# Antibody substitutions against an archaeal Lrp/AsnC family regulator

The target is an Lrp/AsnC family transcriptional regulator from Halobacteria.

Target sequence: MVTAYVMIKANTANVKQLSDAIHGVDAVESCHIVAGDVDLIAKLTADNPDGILEVVGEELRGLEGVEETQTYLTMSEPAAT

Starting antibody, heavy chain (H:) and light chain (L:): VH: QVQLVQSGAEVKKPGSSVKVSCKASGGPRKIKAVSWVRQAPGQGLEWMGWIIPFKDTTNYAQKFQGRVIITADESSNTAYMELNSLKSEDTAVYYCAKLRFVPGYGGPGSIRYYIEIWGQGTMVTVSS VL: DIVLTQTPLSLPVSLGDQASISCRSSQSLLHSNGNTYLHWYLQKPGQSPKLLIYKASNRASGVPDRFSGSGSGTDFTLKISRVEAEDLGVYFCSQTLQTSPYTFGAGTKLELK

Backbone model:
């Protein structure tokens, strides 16, 4: 299992609706509307890195309102809570 | 690899209620959407409703509106279906089902699902 | 509600036969997003339904390639190129074009002659 964070730039005024659509994708563990250079950050999980690329290319970038994405694969496991 | 495990069979009297549980297991991911479908003996499939837990949103078939309550507990990755005012016609196998997001073009309002994985079913018998 | 009409309701076959099952929708299942929301399930005796085909023509993971789905708009077909014993059971079409209600065809029982 691999984890990635995807920075998402939106070209829609209805960012809340887009956030809900992104959160509905199976591989998306969380999605947050953010302030800054991008509009949303999504946390993804998949079995392998190719699975992350497939989700980004086919499921995220296919949503209307997603202008650009940038994917950061994690290199270390997050601390347990 | 996700599996949906439902609670056991129940025998109920007319006028009572039943609550069926559906727990997702076999992976770390939370279920995004769950549907409930029933099948009377020797009959076809009848959709009852769905829930999207992270949006706290439900939708019920008109036939069951007012009698069915679908809920979820995200912390336990478990969905529930409660059917009230039971009648003999409610005797059926009740299935929970994991809904899968359909990838494709379109804005957020164009998002649709399909049933990907079914639970094993829970027989509910309503008799005096 | 979208009505799905399956034909035939019973389809007797010999093993190795080609089988063809029809599902007709009371209205188009093509969404403006380009997707067609027609799906096929197999329910073997004593089991819950299992997904075979989603979005009219896409095989689910683990489904043998002898199964194929085709059609568009209102008319859909599920084909089995060579029927095996494990394929026997009841086939349902289903639509999820509407957010509510989802509907199912009445089923087609694939059984030995």
């Amino acid at each position: 299992m691999v984890t990635a964070y995807v920075m998402i730039k939106a070209n829609t005024a209805n960012v809340k609706q887009l956030s809900d659509a992104i959160h509905g994708v199976d591989a998306v563990e969380s999605c947050h509307i953010v302030a800054g250079d991008v509009d949303l950050i999504a946390k993804l999980t998949a079995d392998n890195p190719d699975g992350i690329l497939e989700v980004v290319g086919e499921e995220l970038r296919g949503l209307e309102g997603v202008e650009e994405t940038q994917t950061y694969l994690t290199m270390s496991e997050p601390a347990a809570t | 690899q996700v599996q949906l495990v439902q609670s056991g069979a129940e025998v109920k009297k007319p006028g009572s209620s039943v609550k069926v549980s559906c727990k997702a297991s076999g992976g770390p991911r939370k279920i995004k959407a769950v549907s409930w479908v029933r099948q009377a003996p020797g009959q076809g499939l009848e959709w009852m409703g769905w829930i999207i837990p992270f949006k706290d949103t439900t939708n019920y078939a008109q036939k069951f509106q007012g009698r069915v309550i679908i809920t979820a507990d995200e912390s336990s990755n478990t969905a529930y279906m409660e059917l009230n005012s039971l009648k003999s016609e409610d005797t059926a196998v009740y299935y929970c089902a994991k809904l899968r997001f359909v990838p494709g073009y379109g804005g957020p309002g164009s998002i649709r699902y399909y049933i990907e994985i079914w639970g094993q079913g829970t027989m509910v018998t309503v008799s005096s | 509600d979208i009505v799905l009409t399956q034909t035939p309701l019973s389809l007797p076959v010999s093993l190795g036969d080609q089988a063809s099952i029809s599902c007709r929708s009371s209205q188009s299942l093509l969404h403006s997003n380009g997707n067609t929301y027609l799906h096929w399930y197999l329910q073997k005796p004593g089991q819950s339904p299992k997904l075979l085909i989603y979005k009219a023509s896409n095989r689910a993971s683990g489904v043998p390639d002898r199964f194929s789905g085709s059609g568009s708009g209102t008319d859909f077909t599920l084909k089995i190129s060579r029927v095996e014993a494990e394929d026997l059971g009841v086939y349902f079409c289903s639509q999820t074009l509407q957010t509510s209600p989802y509907t199912f065809g009445a089923g087609t029982k694939l059984e030995l002659k």

Nothing here was measured in a laboratory: the structures are computed, and each effect on binding is called from a structure prediction model's own rating of the interface. Residues are numbered sequentially along each chain, and the prefix H: marks the antibody, while target residues are named as such.

Variant 1. H:Gly104Asn/H:Tyr105Lys, side by side in CDR-H3, is predicted to improve binding over the starting design, and it becomes the template. H:Gly104 and H:Tyr105 make only slight contact with target Gly62 and Leu63. In the variant, the backbone of H:Asn104 hydrogen-bonds with the backbone of target Gly62 and Glu64. The H:Lys105 side chain lies against Gly62 and hydrogen-bonds to the backbone of Arg61 and Leu63. H:Pro103 also gains contact with Leu63, while H:Lys55 loses its packing on Asp20. The new hydrogen bonds probably outweigh that loss, though the two substitutions are not separated.

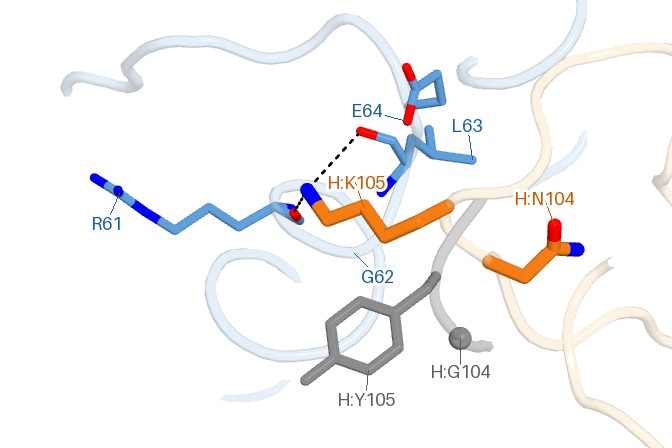
Close-up of H:Gly104Asn and H:Tyr105Lys near target Arg61, Gly62, Leu63 and Glu64, with old side chains in gray, new ones in orange and target residues in blue. The close-ups each come from a single predicted structure, whose polar contacts are dashed; a bond that most other predictions lack is treated as absent in the text.

Variant 2. H:Arg29Gln/H:Gly107Asp/H:Ile111Leu combines one CDR-H1 substitution with two in CDR-H3. Predicted affinity increases, and the variant is the new template. H:Gln29 does what H:Arg29 did: it packs against target Asp26 and Ala27 and its side chain hydrogen-bonds to the backbone of Thr45. H:Leu111 still covers Ala21, as the isoleucine did, and H:Asp107 finds no lasting partner. Nearby, H:Lys105 picks up Leu63, and H:Pro108 exchanges Gln17 for Glu64, while H:Lys32 loses Gly24. These small shifts do not clearly explain the gain.

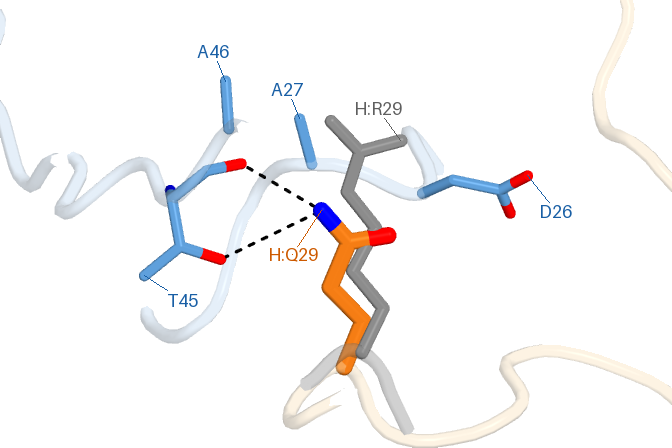
Close-up of H:Arg29Gln with target Asp26, Ala27, Thr45 and Ala46.

Variant 3. H:Gln29Tyr/H:Phe54Tyr, in CDR-H1 and CDR-H2, is expected to enhance affinity and is carried forward. At position 54, tyrosine keeps the packing of phenylalanine on target Asp20, His23 and Gly24, and its side chain adds hydrogen bonds to the backbone of Asp20 and Gly24. At position 29 there is a cost: H:Tyr29 still packs on Asp26 but gives up Ala27 and the hydrogen bond to Thr45. H:Lys32 and H:Lys105 also lose some packing, on His23 and Leu63. A plausible reading is that the hydroxyl of H:Tyr54 more than pays for these losses.

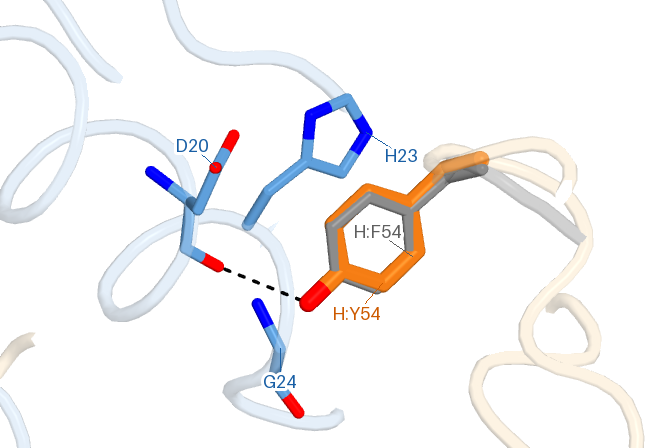
Close-up of H:Phe54Tyr with target Asp20, His23 and Gly24.

Variant 4. H:Tyr29His/H:Asn104Val/H:Gly109Ser is predicted to impair binding, so the template stays as it was. H:His29 actually gains contacts, packing on target Asp26, Ala27 and Thr45 and hydrogen-bonding to the backbone of Thr45. H:Val104, however, loses the backbone hydrogen bond that H:Asn104 shares with Glu64, and H:Ser109 touches Gln17 as lightly as the glycine did. Elsewhere, H:Lys55 no longer packs on Asp20, H:Pro103 leaves Leu63, and H:Lys105 loses its hydrogen bond to Arg61. The loss more likely comes from this loosening in and around CDR-H3 than from position 29.

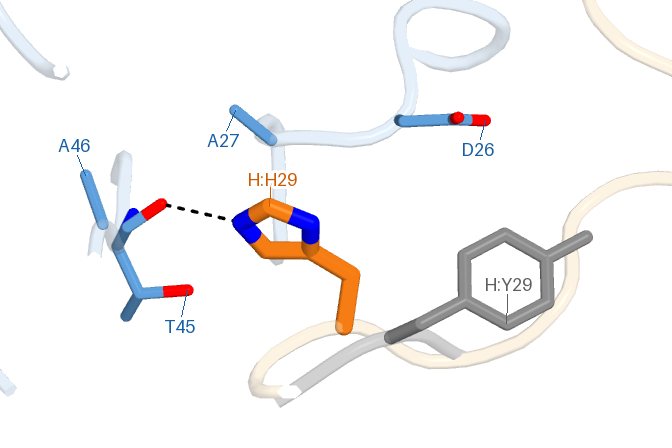
Close-up of H:Tyr29His with target Asp26, Ala27, Thr45 and Ala46.

Variant 5. H:Lys55Tyr/H:Arg100Asp/H:Pro103Arg brings a large predicted loss, and the template is kept. In the template, H:Lys55 forms a salt bridge with target Asp20, H:Arg100 forms salt bridges with Asp26 and Glu59, and H:Pro103 packs on Glu59 and Leu63. With all three replaced, the model cannot place the antibody reliably, so no new contacts can be read. Charge suggests one likely contributor: aspartate at position 100 would put a negative group where arginine had been balancing two acids.

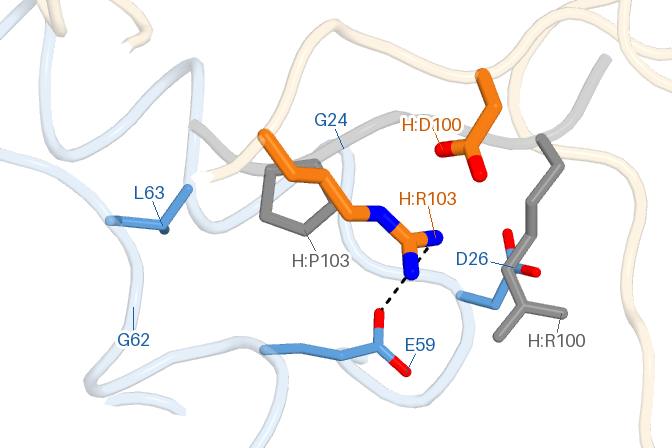
Close-up of H:Arg100Asp and H:Pro103Arg with target Gly24, Asp26, Glu59, Gly62 and Leu63.

Variant 6. H:Tyr29Gln/H:Gly109Pro returns glutamine to CDR-H1 and places a proline in CDR-H3. It is predicted to boost binding and replaces the template. H:Gln29 regains Ala27 and the hydrogen bond to the backbone of target Thr45, giving up Asp26. H:Pro109 packs on Ala21 and Leu63, where glycine had only grazed Gln17. Around them, H:Lys32 regains His23, H:Lys105 reaches Glu64, and H:Asp107 now hydrogen-bonds to Asn14, while H:Pro108 leaves Glu64. Both substitutions add contacts, so either or both may contribute.

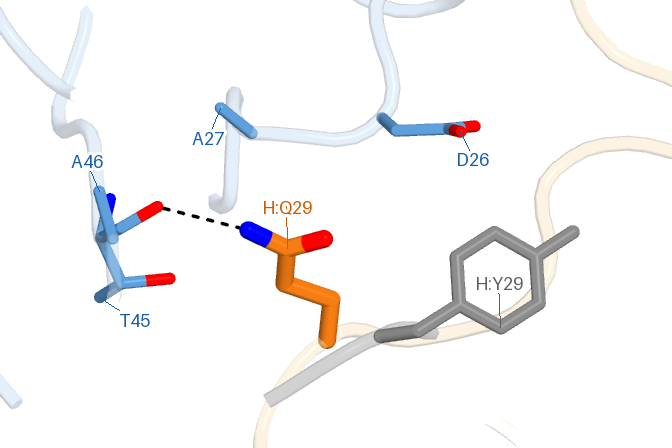
Close-up of H:Tyr29Gln with target Asp26, Ala27, Thr45 and Ala46.

Variant 7. H:Tyr54Ala/H:Asn104His is predicted to diminish binding severely, and the template is unchanged. Alanine at position 54 merely grazes target His23; the packing on Asp20 and Gly24 and both hydrogen bonds are gone. H:His104 keeps the backbone hydrogen bond with Glu64. In CDR-H3, H:Pro109 shifts from Leu63 towards Gln17 and Leu18, and H:Leu111 loses Ala21. Since position 104 holds its main contact, the missing aromatic side chain at 54 is the likelier cause.

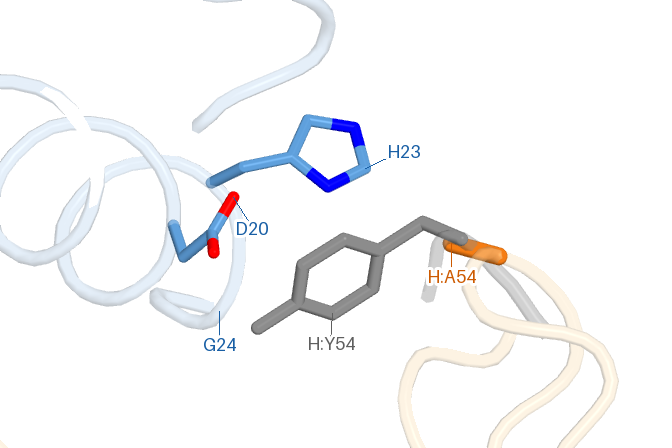
Close-up of H:Tyr54Ala with target Asp20, His23 and Gly24.

Variant 8. For H:Pro28Gln/H:Lys32Met/H:Lys105Asn, predicted affinity decreases sharply; the template remains. Before the change, H:Pro28 packs on target Met1. H:Lys32 packs on His23, Gly24, Val25 and Asp26 and hydrogen-bonds to the backbone of His23 and Val28, and H:Lys105 bonds to the backbone of Arg61. Afterwards the model settles on no dependable arrangement. Methionine has neither the charge nor the hydrogen-bonding ability of lysine, which may matter at position 32, but the three changes cannot be told apart.

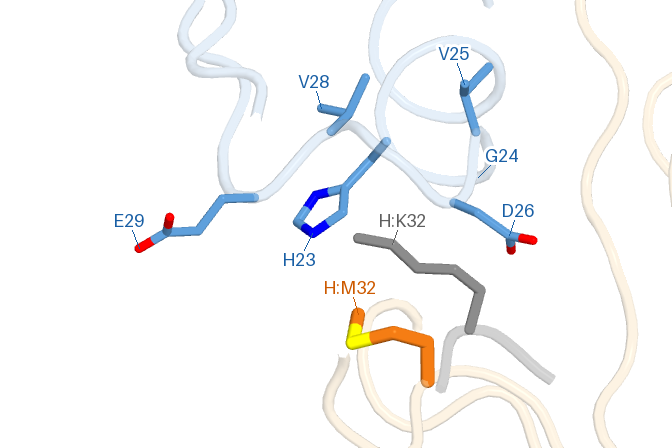
Close-up of H:Lys32Met, laid onto the earlier design's pose, with target His23, Gly24, Val25, Asp26, Val28 and Glu29.

Variant 9. H:Leu99Tyr/H:Lys105Tyr, both in CDR-H3, is expected to reduce affinity by a wide margin and is set aside. H:Leu99 has no lasting contact with the target, whereas H:Lys105 holds the backbone of Arg61 and packs on Gly62 and Glu64. The variant has no trustworthy pose. Tyrosine also occupied position 105 in the starting design, where an interface could still be modelled, so that residue alone may not account for the collapse. The contacts leave the cause open.

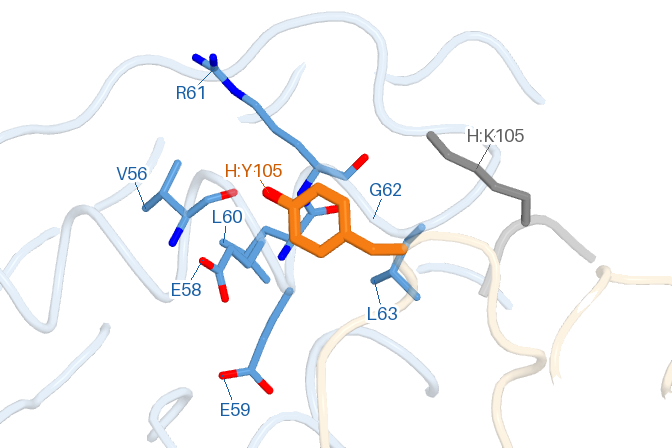
Close-up of H:Lys105Tyr, laid onto the earlier design's pose, with target Val56, Glu58, Glu59, Leu60, Arg61, Gly62 and Leu63.

Variant 10. H:Pro103His/H:Gly106Leu/H:Asp107Glu, again in CDR-H3, is predicted to weaken binding greatly, and the template stands. H:His103 keeps Leu63 but exchanges target Glu59 for Gly62. H:Leu106 grazes Glu64 just as the glycine did. H:Glu107 loses the hydrogen bond to Asn14 and most of the contact with Glu64; it carries the same charge as aspartate but is longer, so size may be the problem. H:Tyr54 also loses packing on Asp20, and H:Pro109 trades Leu63 for Leu18. No single change can be blamed.

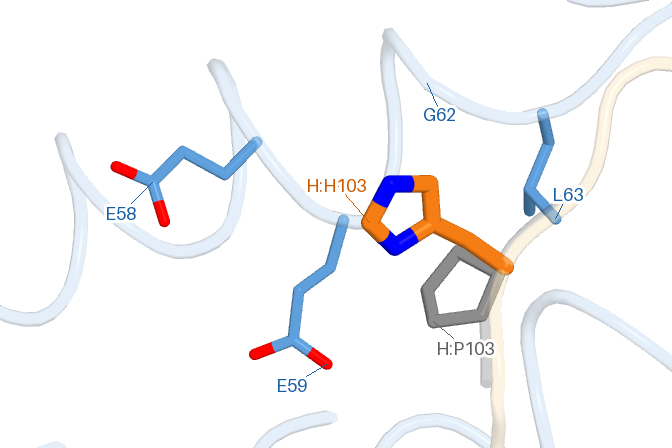
Close-up of H:Pro103His with target Glu58, Glu59, Gly62 and Leu63.

Variant 11. H:Gln29Met/H:Lys105Pro/H:Pro108Lys carries a large predicted loss and does not displace the template. H:Met29 packs on target Asp26 but loses Ala27 and the hydrogen bond to Thr45. H:Pro105 only brushes Gly62 and Glu64, without the bond to Arg61. H:Lys108 gives up the packing of proline on Asn14 and Gln17. H:Asp107 in turn loses Asn14 and Glu64, and H:Pro109 swaps Ala21 for Gln17. The side chains of methionine and proline cannot make the hydrogen bonds lost at 29 and 105, which probably contributes.

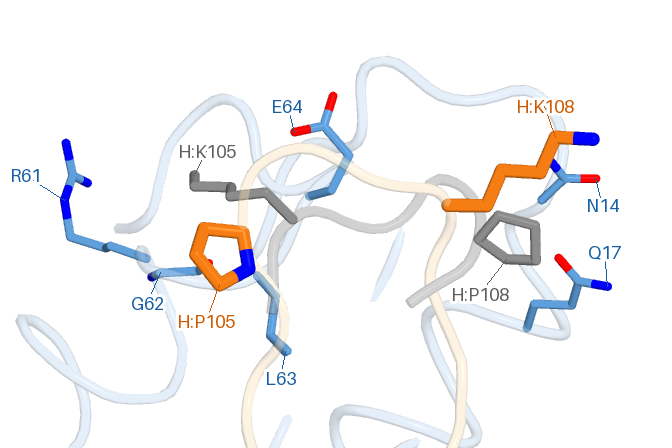
Close-up of H:Lys105Pro and H:Pro108Lys with target Asn14, Gln17, Arg61, Gly62, Leu63 and Glu64.

Variant 12. H:Arg100Asp/H:Lys105Arg is predicted to impair binding badly, leaving the template in place. The antibody again has no reliable position on the target, so only the lost contacts are known: the salt bridges from H:Arg100 to Asp26 and Glu59, and the grip of H:Lys105 on Arg61, Gly62 and Glu64. Arginine for lysine preserves the charge, while aspartate for arginine reverses it beside two acids. The reversal is therefore the likelier culprit, though this pair does not prove it.

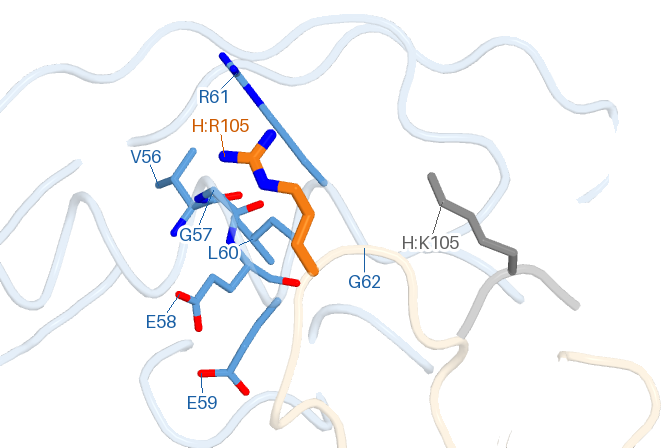
Close-up of H:Lys105Arg, laid onto the earlier design's pose, with target Val56, Gly57, Glu58, Glu59, Leu60, Arg61 and Gly62.

Variant 13. With H:Tyr54Met/H:Arg100His, a steep drop in affinity is predicted, and the template is retained. H:Met54 just touches target His23, losing the packing on Asp20 and Gly24 and both backbone hydrogen bonds. H:His100 keeps a hydrogen bond to Asp26 but no longer engages Glu59. Methionine is sizeable but neither aromatic nor able to replace the tyrosine hydroxyl, so bulk alone appears insufficient at 54. The change at 100 may add to the loss.

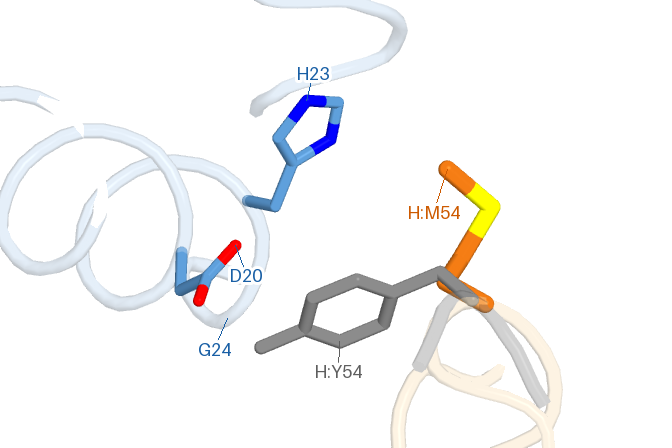
Close-up of H:Tyr54Met with target Asp20, His23 and Gly24.

Variant 14. H:Lys32Glu/H:Pro109Val is expected to reduce affinity drastically; the template does not change. H:Lys32 had packed on four target residues, His23 to Asp26, and bonded to the backbone of His23 and Val28, while H:Pro109 had covered Ala21 and Leu63. No credible pose replaces them. Glutamate reverses the charge close to target Asp26, a probable source of repulsion, but the part played by valine is unknown.

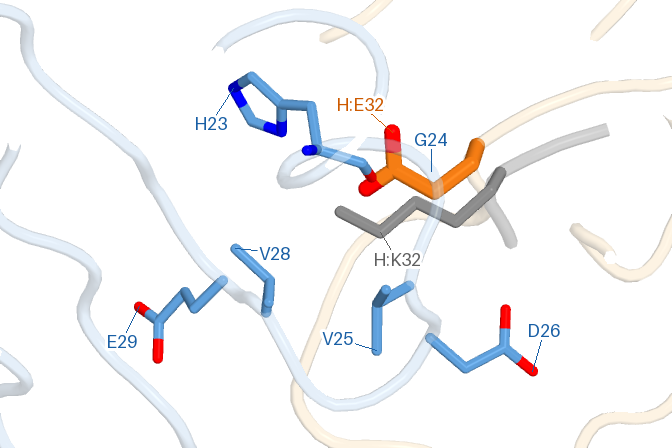
Close-up of H:Lys32Glu with target His23, Gly24, Val25, Asp26, Val28 and Glu29.

Variant 15. H:Lys32Ser/H:Pro108Ser also comes with a large predicted loss, and the template is kept. The contacts at stake are those of H:Lys32 with target His23 to Asp26 and Val28, and the packing of H:Pro108 on Asn14 and Gln17. The model offers no firm placement for the variant. Serine is polar but short and uncharged, so it probably cannot span the contacts made by lysine; the effect of losing the proline is not isolated.

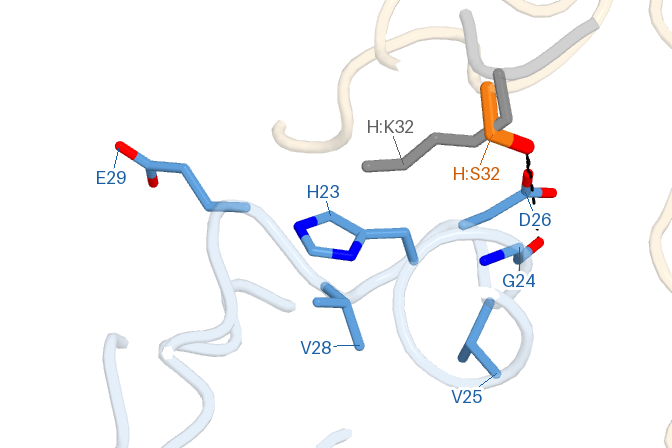
Close-up of H:Lys32Ser with target His23, Gly24, Val25, Asp26, Val28 and Glu29.

The best design overall is variant 6, with a large predicted gain over the starting antibody: VH: QVQLVQSGAEVKKPGSSVKVSCKASGGPQKIKAVSWVRQAPGQGLEWMGWIIPYKDTTNYAQKFQGRVIITADESSNTAYMELNSLKSEDTAVYYCAKLRFVPNKGDPPSLRYYIEIWGQGTMVTVSS VL: DIVLTQTPLSLPVSLGDQASISCRSSQSLLHSNGNTYLHWYLQKPGQSPKLLIYKASNRASGVPDRFSGSGSGTDFTLKISRVEAEDLGVYFCSQTLQTSPYTFGAGTKLELK

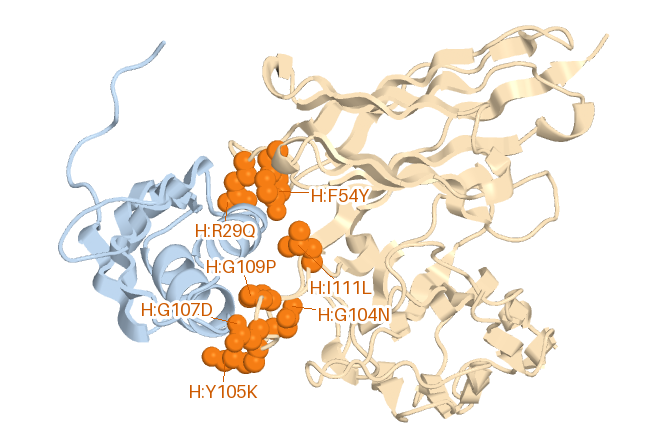
The whole final complex, with the target in pale blue, the antibody in pale orange and the side chains that differ from the start as orange spheres.

What does this target want from a binder? The predictions favor a heavy chain that answers its acidic patches with positive charge and its exposed backbone with hydrogen bonds. Lysine at H:32 serves target His23 to Val28, and methionine, glutamate and serine there all accompany large losses. Arginine at H:100 pairs with Asp26 and Glu59; aspartate, in two variants, and histidine, in one, fare badly. Lysine at H:55 suits Asp20, though its one replacement was tested among others.

Position H:54 favors an aromatic side chain, ideally tyrosine, against Asp20, His23 and Gly24; alanine and methionine lose most of that contact. Lysine at H:105 appears well matched to the backbone near Arg61, but every replacement came with other changes. At H:29, glutamine is present in two improved variants and can bond to Thr45, yet tyrosine also appears in an improved one, so the preference is tentative.

In the rest of CDR-H3, prolines at H:103, H:108 and H:109 provide compact packing, asparagine at H:104 accompanies a useful backbone bond with Glu64, and aspartate at H:107 can reach Asn14. These preferences too rest on combined substitutions. The clearest things to avoid are negative charge facing Asp26 and Glu59, a small or non-aromatic residue at H:54, and any replacement of the lysine at H:32.